A tryptophan, set on a strand near a proline and several isoleucines, marked the site on the target, a bacterial acetyltransferase (GNAT) domain-containing protein. The binder was a 72-residue minibinder. All structures, and every gain or loss in binding described here, were computed rather than measured.

Target: MLFRRNRVEYSDGVIDLIPIHIGVLNRELALGHEQIWKITIHDQKQEIGQISYRDGEGRNVYYFGHIGYHIDPLYRGKHYAYRACRLLAREIRLSGKSSVVITCDPDNEASRKTCIKLGCFFERIADVPEDIYSRFEISHTKCRYIWHVESTDER

Starting binder: MRESLRYIYERARYAIEKEVGTPFEEIDVWIDGDTLEVEIGDRAYLVDLDSAELLLDVTVEELRELKREAAR

Predicted complex (target, then binder):
Amino acid sequence: MLFRRNRVEYSDGVIDLIPIHIGVLNRELALGHEQIWKITIHDQKQEIGQISYRDGEGRNVYYFGHIGYHIDPLYRGKHYAYRACRLLAREIRLSGKSSVVITCDPDNEASRKTCIKLGCFFERIADVPEDIYSRFEISHTKCRYIWHVESTDER
Amino acid sequence: MRESLRYIYERARYAIEKEVGTPFEEIDVWIDGDTLEVEIGDRAYLVDLDSAELLLDVTVEELRELKREAAR
Repeated sequence: MLFRRNRVEYSDGVIDLIPIHIGVLNRELALGHEQIWKITIHDQKQEIGQISYRDGEGRNVYYFGHIGYHIDPLYRGKHYAYRACRLLAREIRLSGKSSVVITCDPDNEASRKTCIKLGCFFERIADVPEDIYSRFEISHTKCRYIWHVESTDER
Repeated sequence: MRESLRYIYERARYAIEKEVGTPFEEIDVWIDGDTLEVEIGDRAYLVDLDSAELLLDVTVEELRELKREAAR
């Protein structure tokens, strides 16, 4: 149990993505099937964050995005979220998409820097409708970034 | 790959279909090491990932209770 090796699905030699969930997490939110990985430093047990990919195309995906991530504050500023996103490029292509949406709060500078480093197209800052932010945990405004996975260097 | 979420999902479906025999459209799979927690409606199943054996078949509420007791 506590001493089992991680089941690493993706790795770039700096971080590992370890599967923790697949399915329809919240039917009311309707984000499609959601795959969630925890992020660790390569070959370490300590979780430093999580990244998720949802394949839905419904109304709520516009504000929640296809990709979500969180890096623990101690590990920020070291490009781990960027690396995690890049590791998902193959998964995104397998689901049949050439581009996906990443959203973040306008004041989340770390996430905005990640999107810029990925080469995302900054689309807009959108107001989240009241029927969404009153029912679900989400900020009232979101930056929308479009990541064109096909143009990403896979080296 | 045996580490992939796609493989794990299919493994979980196989284990449930083999033992329960009931068609279902959607399942949620949580991974805890070599144990899969599969939730379908109000039912919860624990599946050994490597063997695809069904280890437990309870309600979601019963599983929550078992987890609370184990955490004591």

At the start, binder Leu5, in the first helix, lay against target Trp37, while the binder's second strand paired with target Ile20 and Ile22. Each candidate was compared with the parent, the best design up to that point. Edited residues are always the binder's, and the residues they contact are the target's.

Glu3Asp + Ile8Leu + Glu26Arg changed a first-strand residue touching target Arg7 and Val8, a helix residue on Pro19, and a loop residue against Val24 and Arg27. The candidate was predicted to impair binding greatly, and no reliable pose emerged. Repulsion between the new arginine and target Arg27 may have contributed.

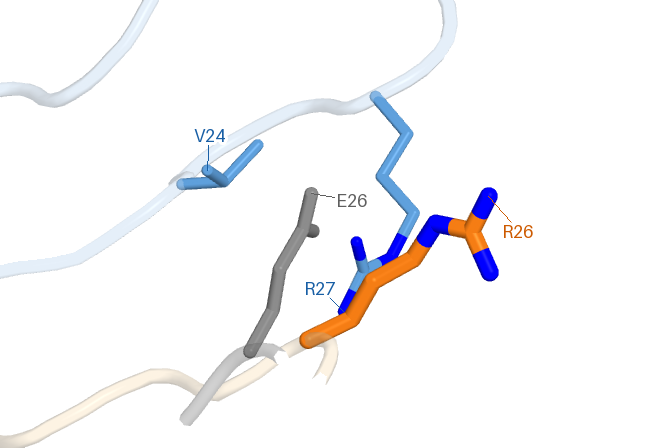
Glu26Arg, overlaid on the parent's pose near target Val24 and Arg27, with the old side chain gray, the new one orange and target residues blue. In every panel, a dashed line is a polar contact in that particular model; the text follows the consensus of the predictions, so the two can differ.

In Leu5Asp + Asp28Thr + Ala52Gly, the leucine had touched target Pro19, His21, Ile22, Gln35 and Trp37. The second-strand aspartate had hydrogen-bonded to His21 and the Val24 backbone, and the loop alanine had no lasting contact. Predicted affinity decreased sharply. The binder could not be placed reliably, plausibly because a charge was costly in the leucine's largely nonpolar pocket.

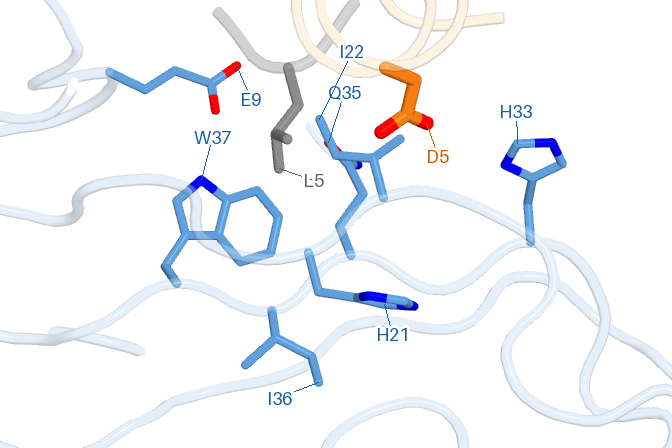
Leu5Asp, with target His21, Ile22, Gln35 and Trp37.

Glu3Leu + Tyr9Gln + Leu49Met replaced side chains resting on target Arg7 and Val8, on Ile22, and on Arg7, respectively. Binding was predicted to weaken. The pose moved, Leu3 only grazed its partners, and binder Arg6 lost its salt bridge to target Glu91. Gln9 and Met49 kept their contacts, so leucine may have been a poor neighbor for the charged target Arg7.

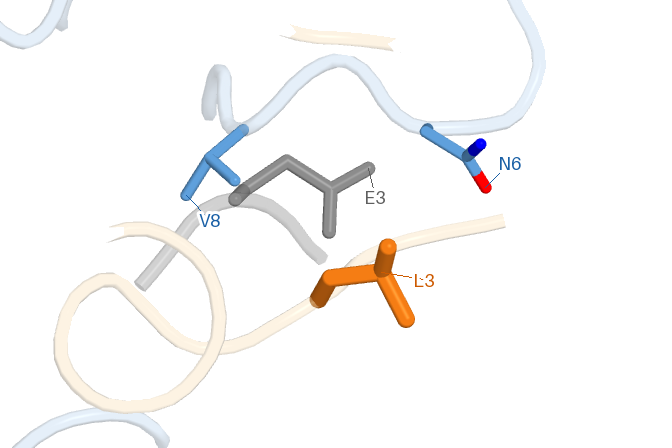
Glu3Leu near target Asn6 and Val8, with the old binder overlaid on the new pose.

Leu5Met + Arg6Phe + Asp50Gln altered the pocket leucine and two salt-bridging residues, helix Arg6 (to target Glu91) and loop Asp50 (to target Arg7). The result was a predicted gain, and this candidate became the parent. Met5 added contacts with target Ile36 and Glu91, including a backbone hydrogen bond to the latter, while Phe6 and Gln50 contributed little directly. Binder Met1 engaged target Arg7, and binder Arg2 paired backbones with target Val8. A flexible methionine and this N-terminal pairing may have outweighed the lost salt bridges, though no edit was isolated.

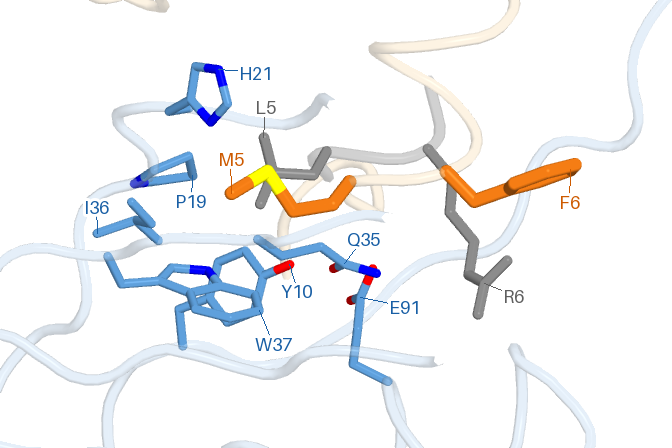
Leu5Met + Arg6Phe, with target Pro19, Ile36, Trp37 and Glu91.

Arg2Val + Glu26Arg + Asp28Glu came next. Arg2 had paired with target Val8 and touched Tyr10, Glu26 now hydrogen-bonded to His33, and Asp28 held His21 and Val24. The edits were predicted to impair binding. Glu28 preserved its hydrogen bonds, so likelier causes were Val2, which left the strand pairing for target Leu94, and Arg26, which sat beside the like charge of target Arg27.

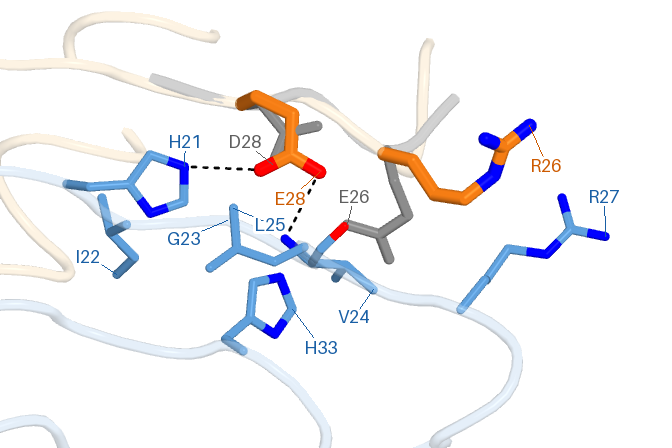
Asp28Glu + Glu26Arg, with target His21, Val24, Arg27 and His33.

Glu3Ser + Tyr9Phe + Glu26Val changed a residue salt-bridged to target Arg5 and two hydrogen-bonded to His33. A large predicted loss followed. In a shifted pose, Ser3 bonded to target Gln35 and Glu91, Phe9 kept only Ile22, and Val26 had no stable partner. The N-terminal pairing disappeared, perhaps because the salt bridge had helped position it.

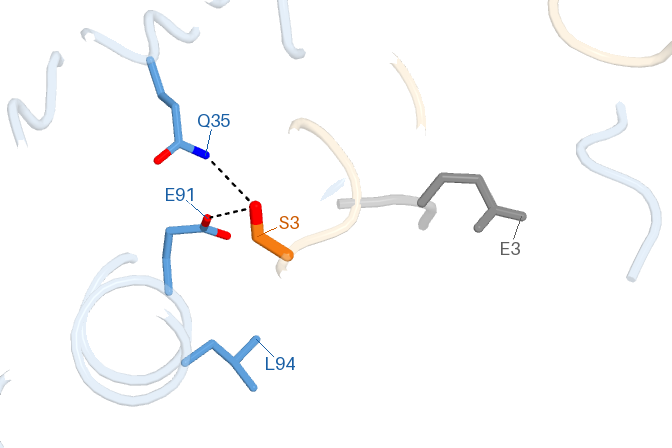
Glu3Ser near target Gln35, Glu91 and Leu94, with the old binder overlaid on the new pose.

Met5Lys + Val29Ile + Gln50Glu involved the pocket methionine, a strand valine paired with target Ile22, and a glutamine without a regular partner. Predicted affinity fell steeply, and the model found no dependable pose. Lysine resembles methionine in length, but burying its charge was probably unfavorable, as suspected for aspartate.

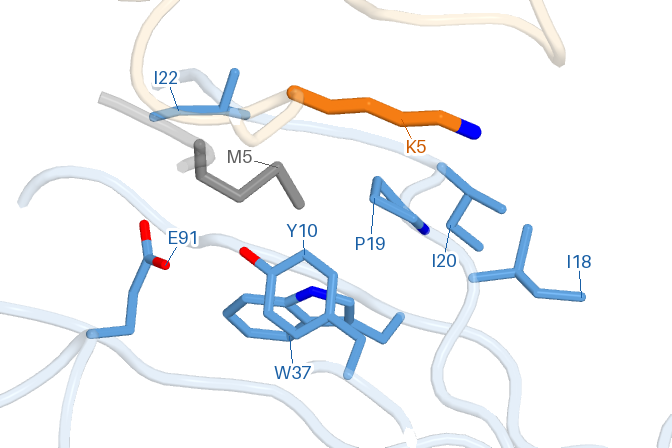
Met5Lys, overlaid on the parent's pose among target Pro19, Ile22, Trp37 and Glu91.

Met5Phe + Tyr7Arg + Gln50Asp changed the pocket residue, a helix tyrosine lying on target Arg5, and the same free glutamine. Binding was predicted to weaken greatly. Phe5 reached only target Ile22 and Gln35, and the new arginine found no partner. Asp50 regained its salt bridge to target Arg7, but the pose moved and the N-terminal pairing was lost. The rigid ring may have fitted the pocket poorly.

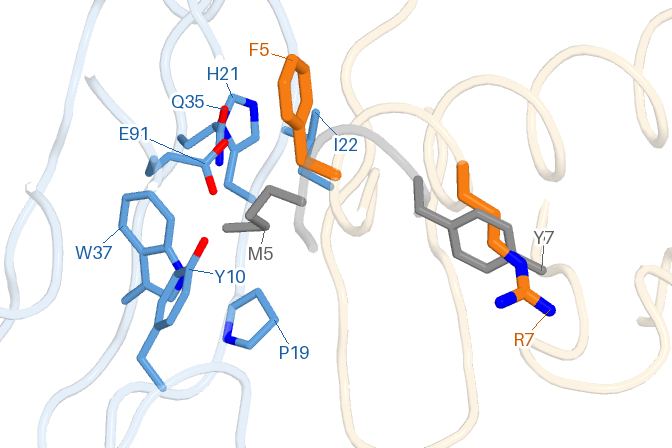
Met5Phe + Tyr7Arg, with target Ile22, Gln35 and Trp37.

Tyr7Arg + Tyr9Ser + Trp30Arg replaced aromatic residues lying on target Arg5, on Ile22 and His33, and on His21 and Leu25, respectively. This brought a large predicted loss. The binder shifted, with Ser9 losing target His33, Arg30 losing Leu25, and position 7 disengaging. Broad rings probably covered these surfaces better, and added positive charge may have clashed with the target's arginine-rich N-terminus.

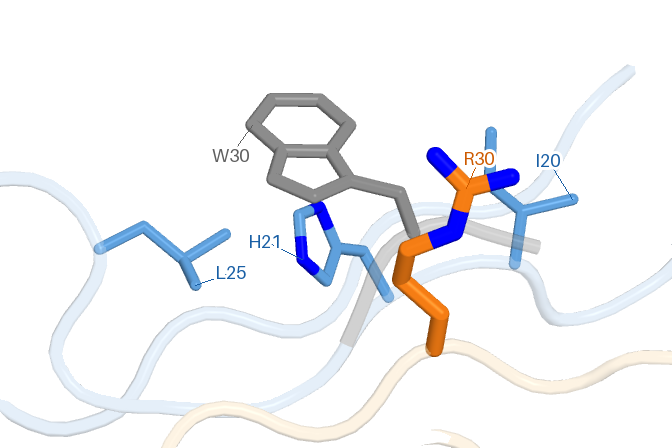
Trp30Arg, with target Ile20, His21 and Leu25.

Arg2His + Met5Ala + Tyr7Phe edited the residue paired with target Val8, the pocket methionine, and the tyrosine on target Arg5. The combination was predicted to impair binding severely. His2 and Phe7 kept their predecessors' contacts, whereas Ala5 retained only Ile22 and Trp37 of the old pocket partners. An underfilled pocket was the likeliest explanation.

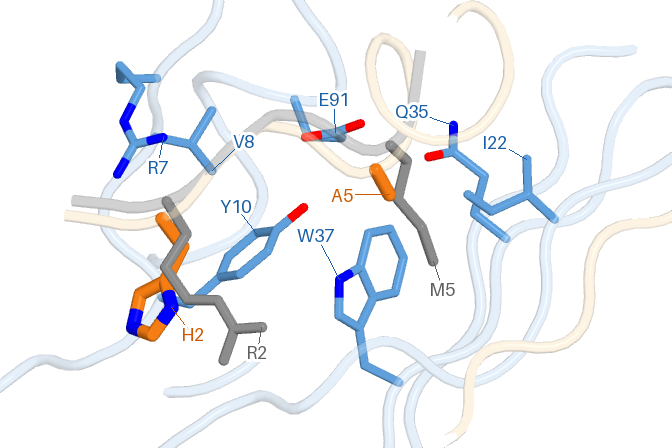
Met5Ala + Arg2His, with target Val8, Tyr10, Ile22 and Trp37.

In Phe6Ile + Ile27Gly + Asp28Leu, Phe6 had brushed target Ile22 and Glu91, loop Ile27 had skimmed Ile22 through Val24, and Asp28 had bonded to His21 and Val24. Predicted affinity decreased greatly. Ile6 met target His33 and Gln35, and Gly27 paired with Val24, but the binder moved and lost its N-terminal pairing. Leucine's side chain could not make the aspartate's hydrogen bonds, which may have loosened the strand.

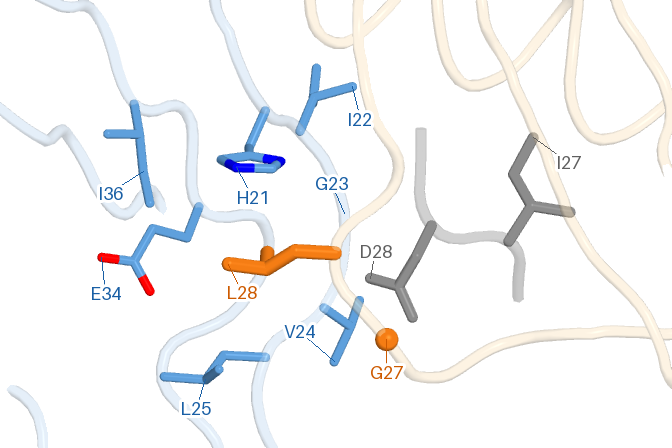
Asp28Leu + Ile27Gly, with target His21, Gly23, Val24 and Leu25.

Glu10Ala + Glu26Asp + Asp28Asn changed a helix residue grazing target Phe3, the loop residue bonded to His33, and the strand residue bonded to His21 and Val24. The candidate was predicted to strengthen binding and became the parent. Ala10 settled against target Phe3, Asp26 touched Val24 and salt-bridged to Arg27, and Asn28 kept both hydrogen bonds. Binder Gln50 also bonded to target Arg5. The new charge pair and the small nonpolar contact could each have helped.

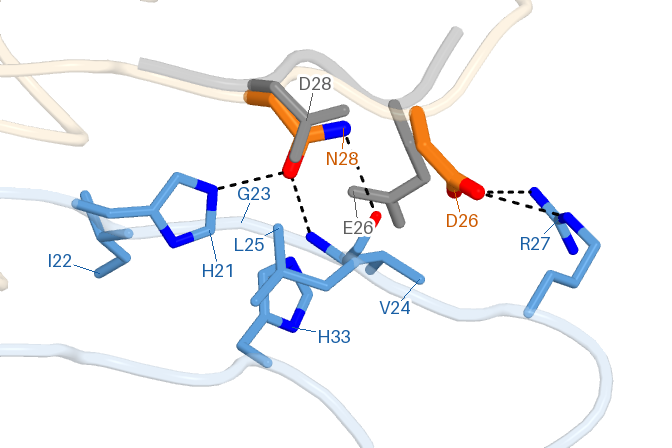
Asp28Asn + Glu26Asp, with target His21, Val24, Arg27 and His33.

Ile27Val + Asn28Ala + Gln50Arg altered the lightly engaged loop isoleucine, the asparagine holding target His21 and Val24, and the glutamine bonded to Arg5. The predicted loss was large. Val27 behaved much as before, but the pose shifted, Ala28 lost His21 despite pairing backbones with Val24, and Arg50 made no lasting contact. The missing side-chain hydrogen bonds probably mattered.

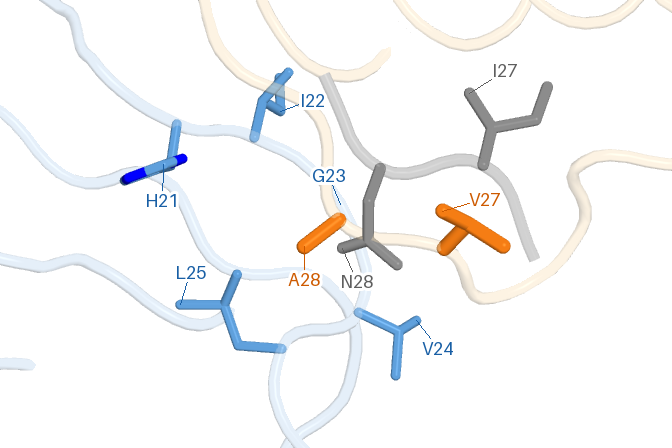
Asn28Ala + Ile27Val, with target His21, Gly23, Val24 and Leu25.

Phe6Met + Tyr7Arg + Trp30His replaced a residue whose backbone bonded to target Glu91, the tyrosine now on Arg4 and Arg5, and the tryptophan on His21 and Leu25. Binding was predicted to weaken substantially. In the altered pose, Met6 lay against target Ile22 and His33, position 7 again disengaged, and His30 scarcely reached the target. Charge repulsion and a smaller ring were both plausible causes.

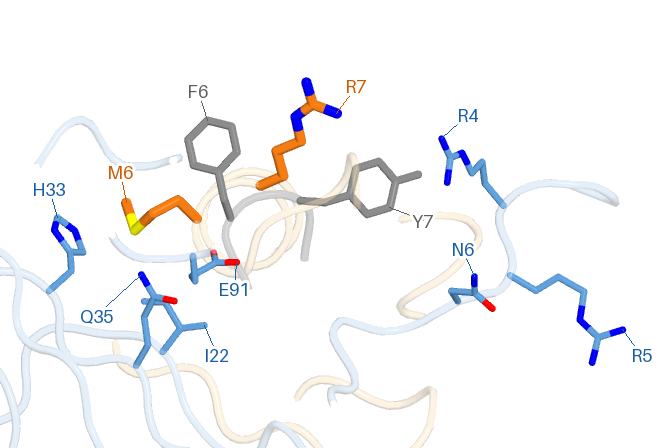
Phe6Met + Tyr7Arg, with target Arg4, Arg5, Ile22, His33 and Glu91.

Met5Leu + Ala10Glu + Ile31Val changed the pocket residue, the alanine on target Phe3, and a strand residue spanning Pro19 through His21. Predicted affinity dropped sharply. Leu5 lost target His21 and Ile36, Glu10 left Phe3, and Val31 lost His21, while the binder shifted and its Met1 let go of target Arg7. Several small losses of fit may have added up.

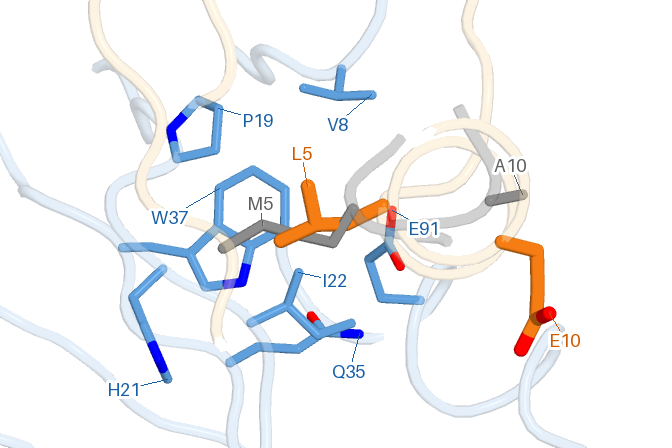
Met5Leu + Ala10Glu, with target Pro19, His21, Ile22 and Trp37.

Tyr7Pro + Asp26Arg + Asn28Ser edited the partners of target Arg4 and Arg5, of Val24 and Arg27, and of His21 and Val24, respectively. The candidate was predicted to impair binding greatly, with no trustworthy pose. Proline could have distorted the helix, arginine reversed a complementary charge, and serine may have been too short for the asparagine's bonds.

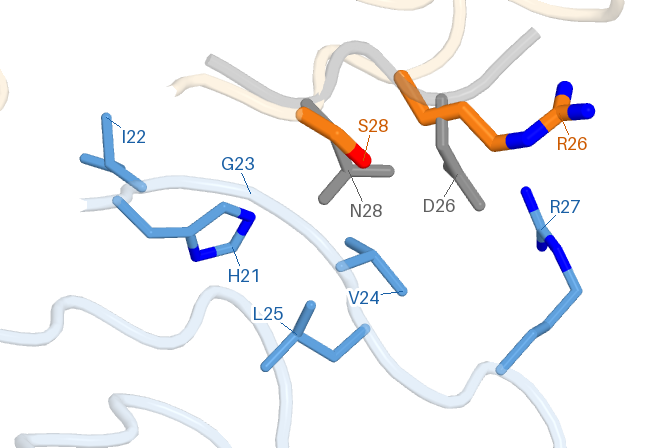
Asn28Ser + Asp26Arg, overlaid on the parent's pose near target His21, Val24 and Arg27.

The best design carried Leu5Met + Arg6Phe + Glu10Ala + Glu26Asp + Asp28Asn + Asp50Gln. It had a confidently modelled interface and was predicted to bind far more strongly than the start.

Final binder: MRESMFYIYARARYAIEKEVGTPFEDINVWIDGDTLEVEIGDRAYLVDLQSAELLLDVTVEELRELKREAAR

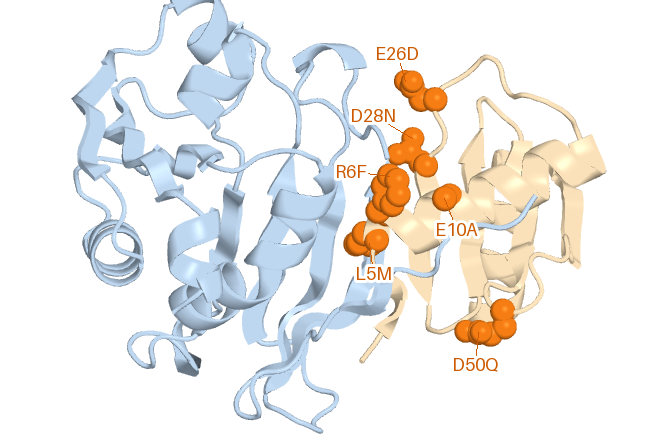
The final complex, with the target pale blue, the binder pale orange, and side chains that differ from the start as orange spheres.

Because edits always came in groups, the preferences at single positions remained inferences. The predictions favored a flexible, nonpolar methionine at binder position 5, filling the pocket around target Pro19, Ile22, Ile36 and Trp37. They also favored backbone pairing on both sides of it, from binder positions 2 and 4 to target Val8 and Asn6, and from 29 and 31 to target Ile22 and Ile20.

Around that core, the favored binder had acidic residues at 3 and 26 facing target arginines, aromatics at 7, 9 and 30, and alanine at 10 against target Phe3. Position 28 suited asparagine or aspartate, able to bond to both target His21 and Val24. The predictions disfavored charged, tiny or aromatic residues at 5, nonpolar residues at 28, arginine at 7, 26 or 50, and changes that displaced the binder's N-terminal pairing.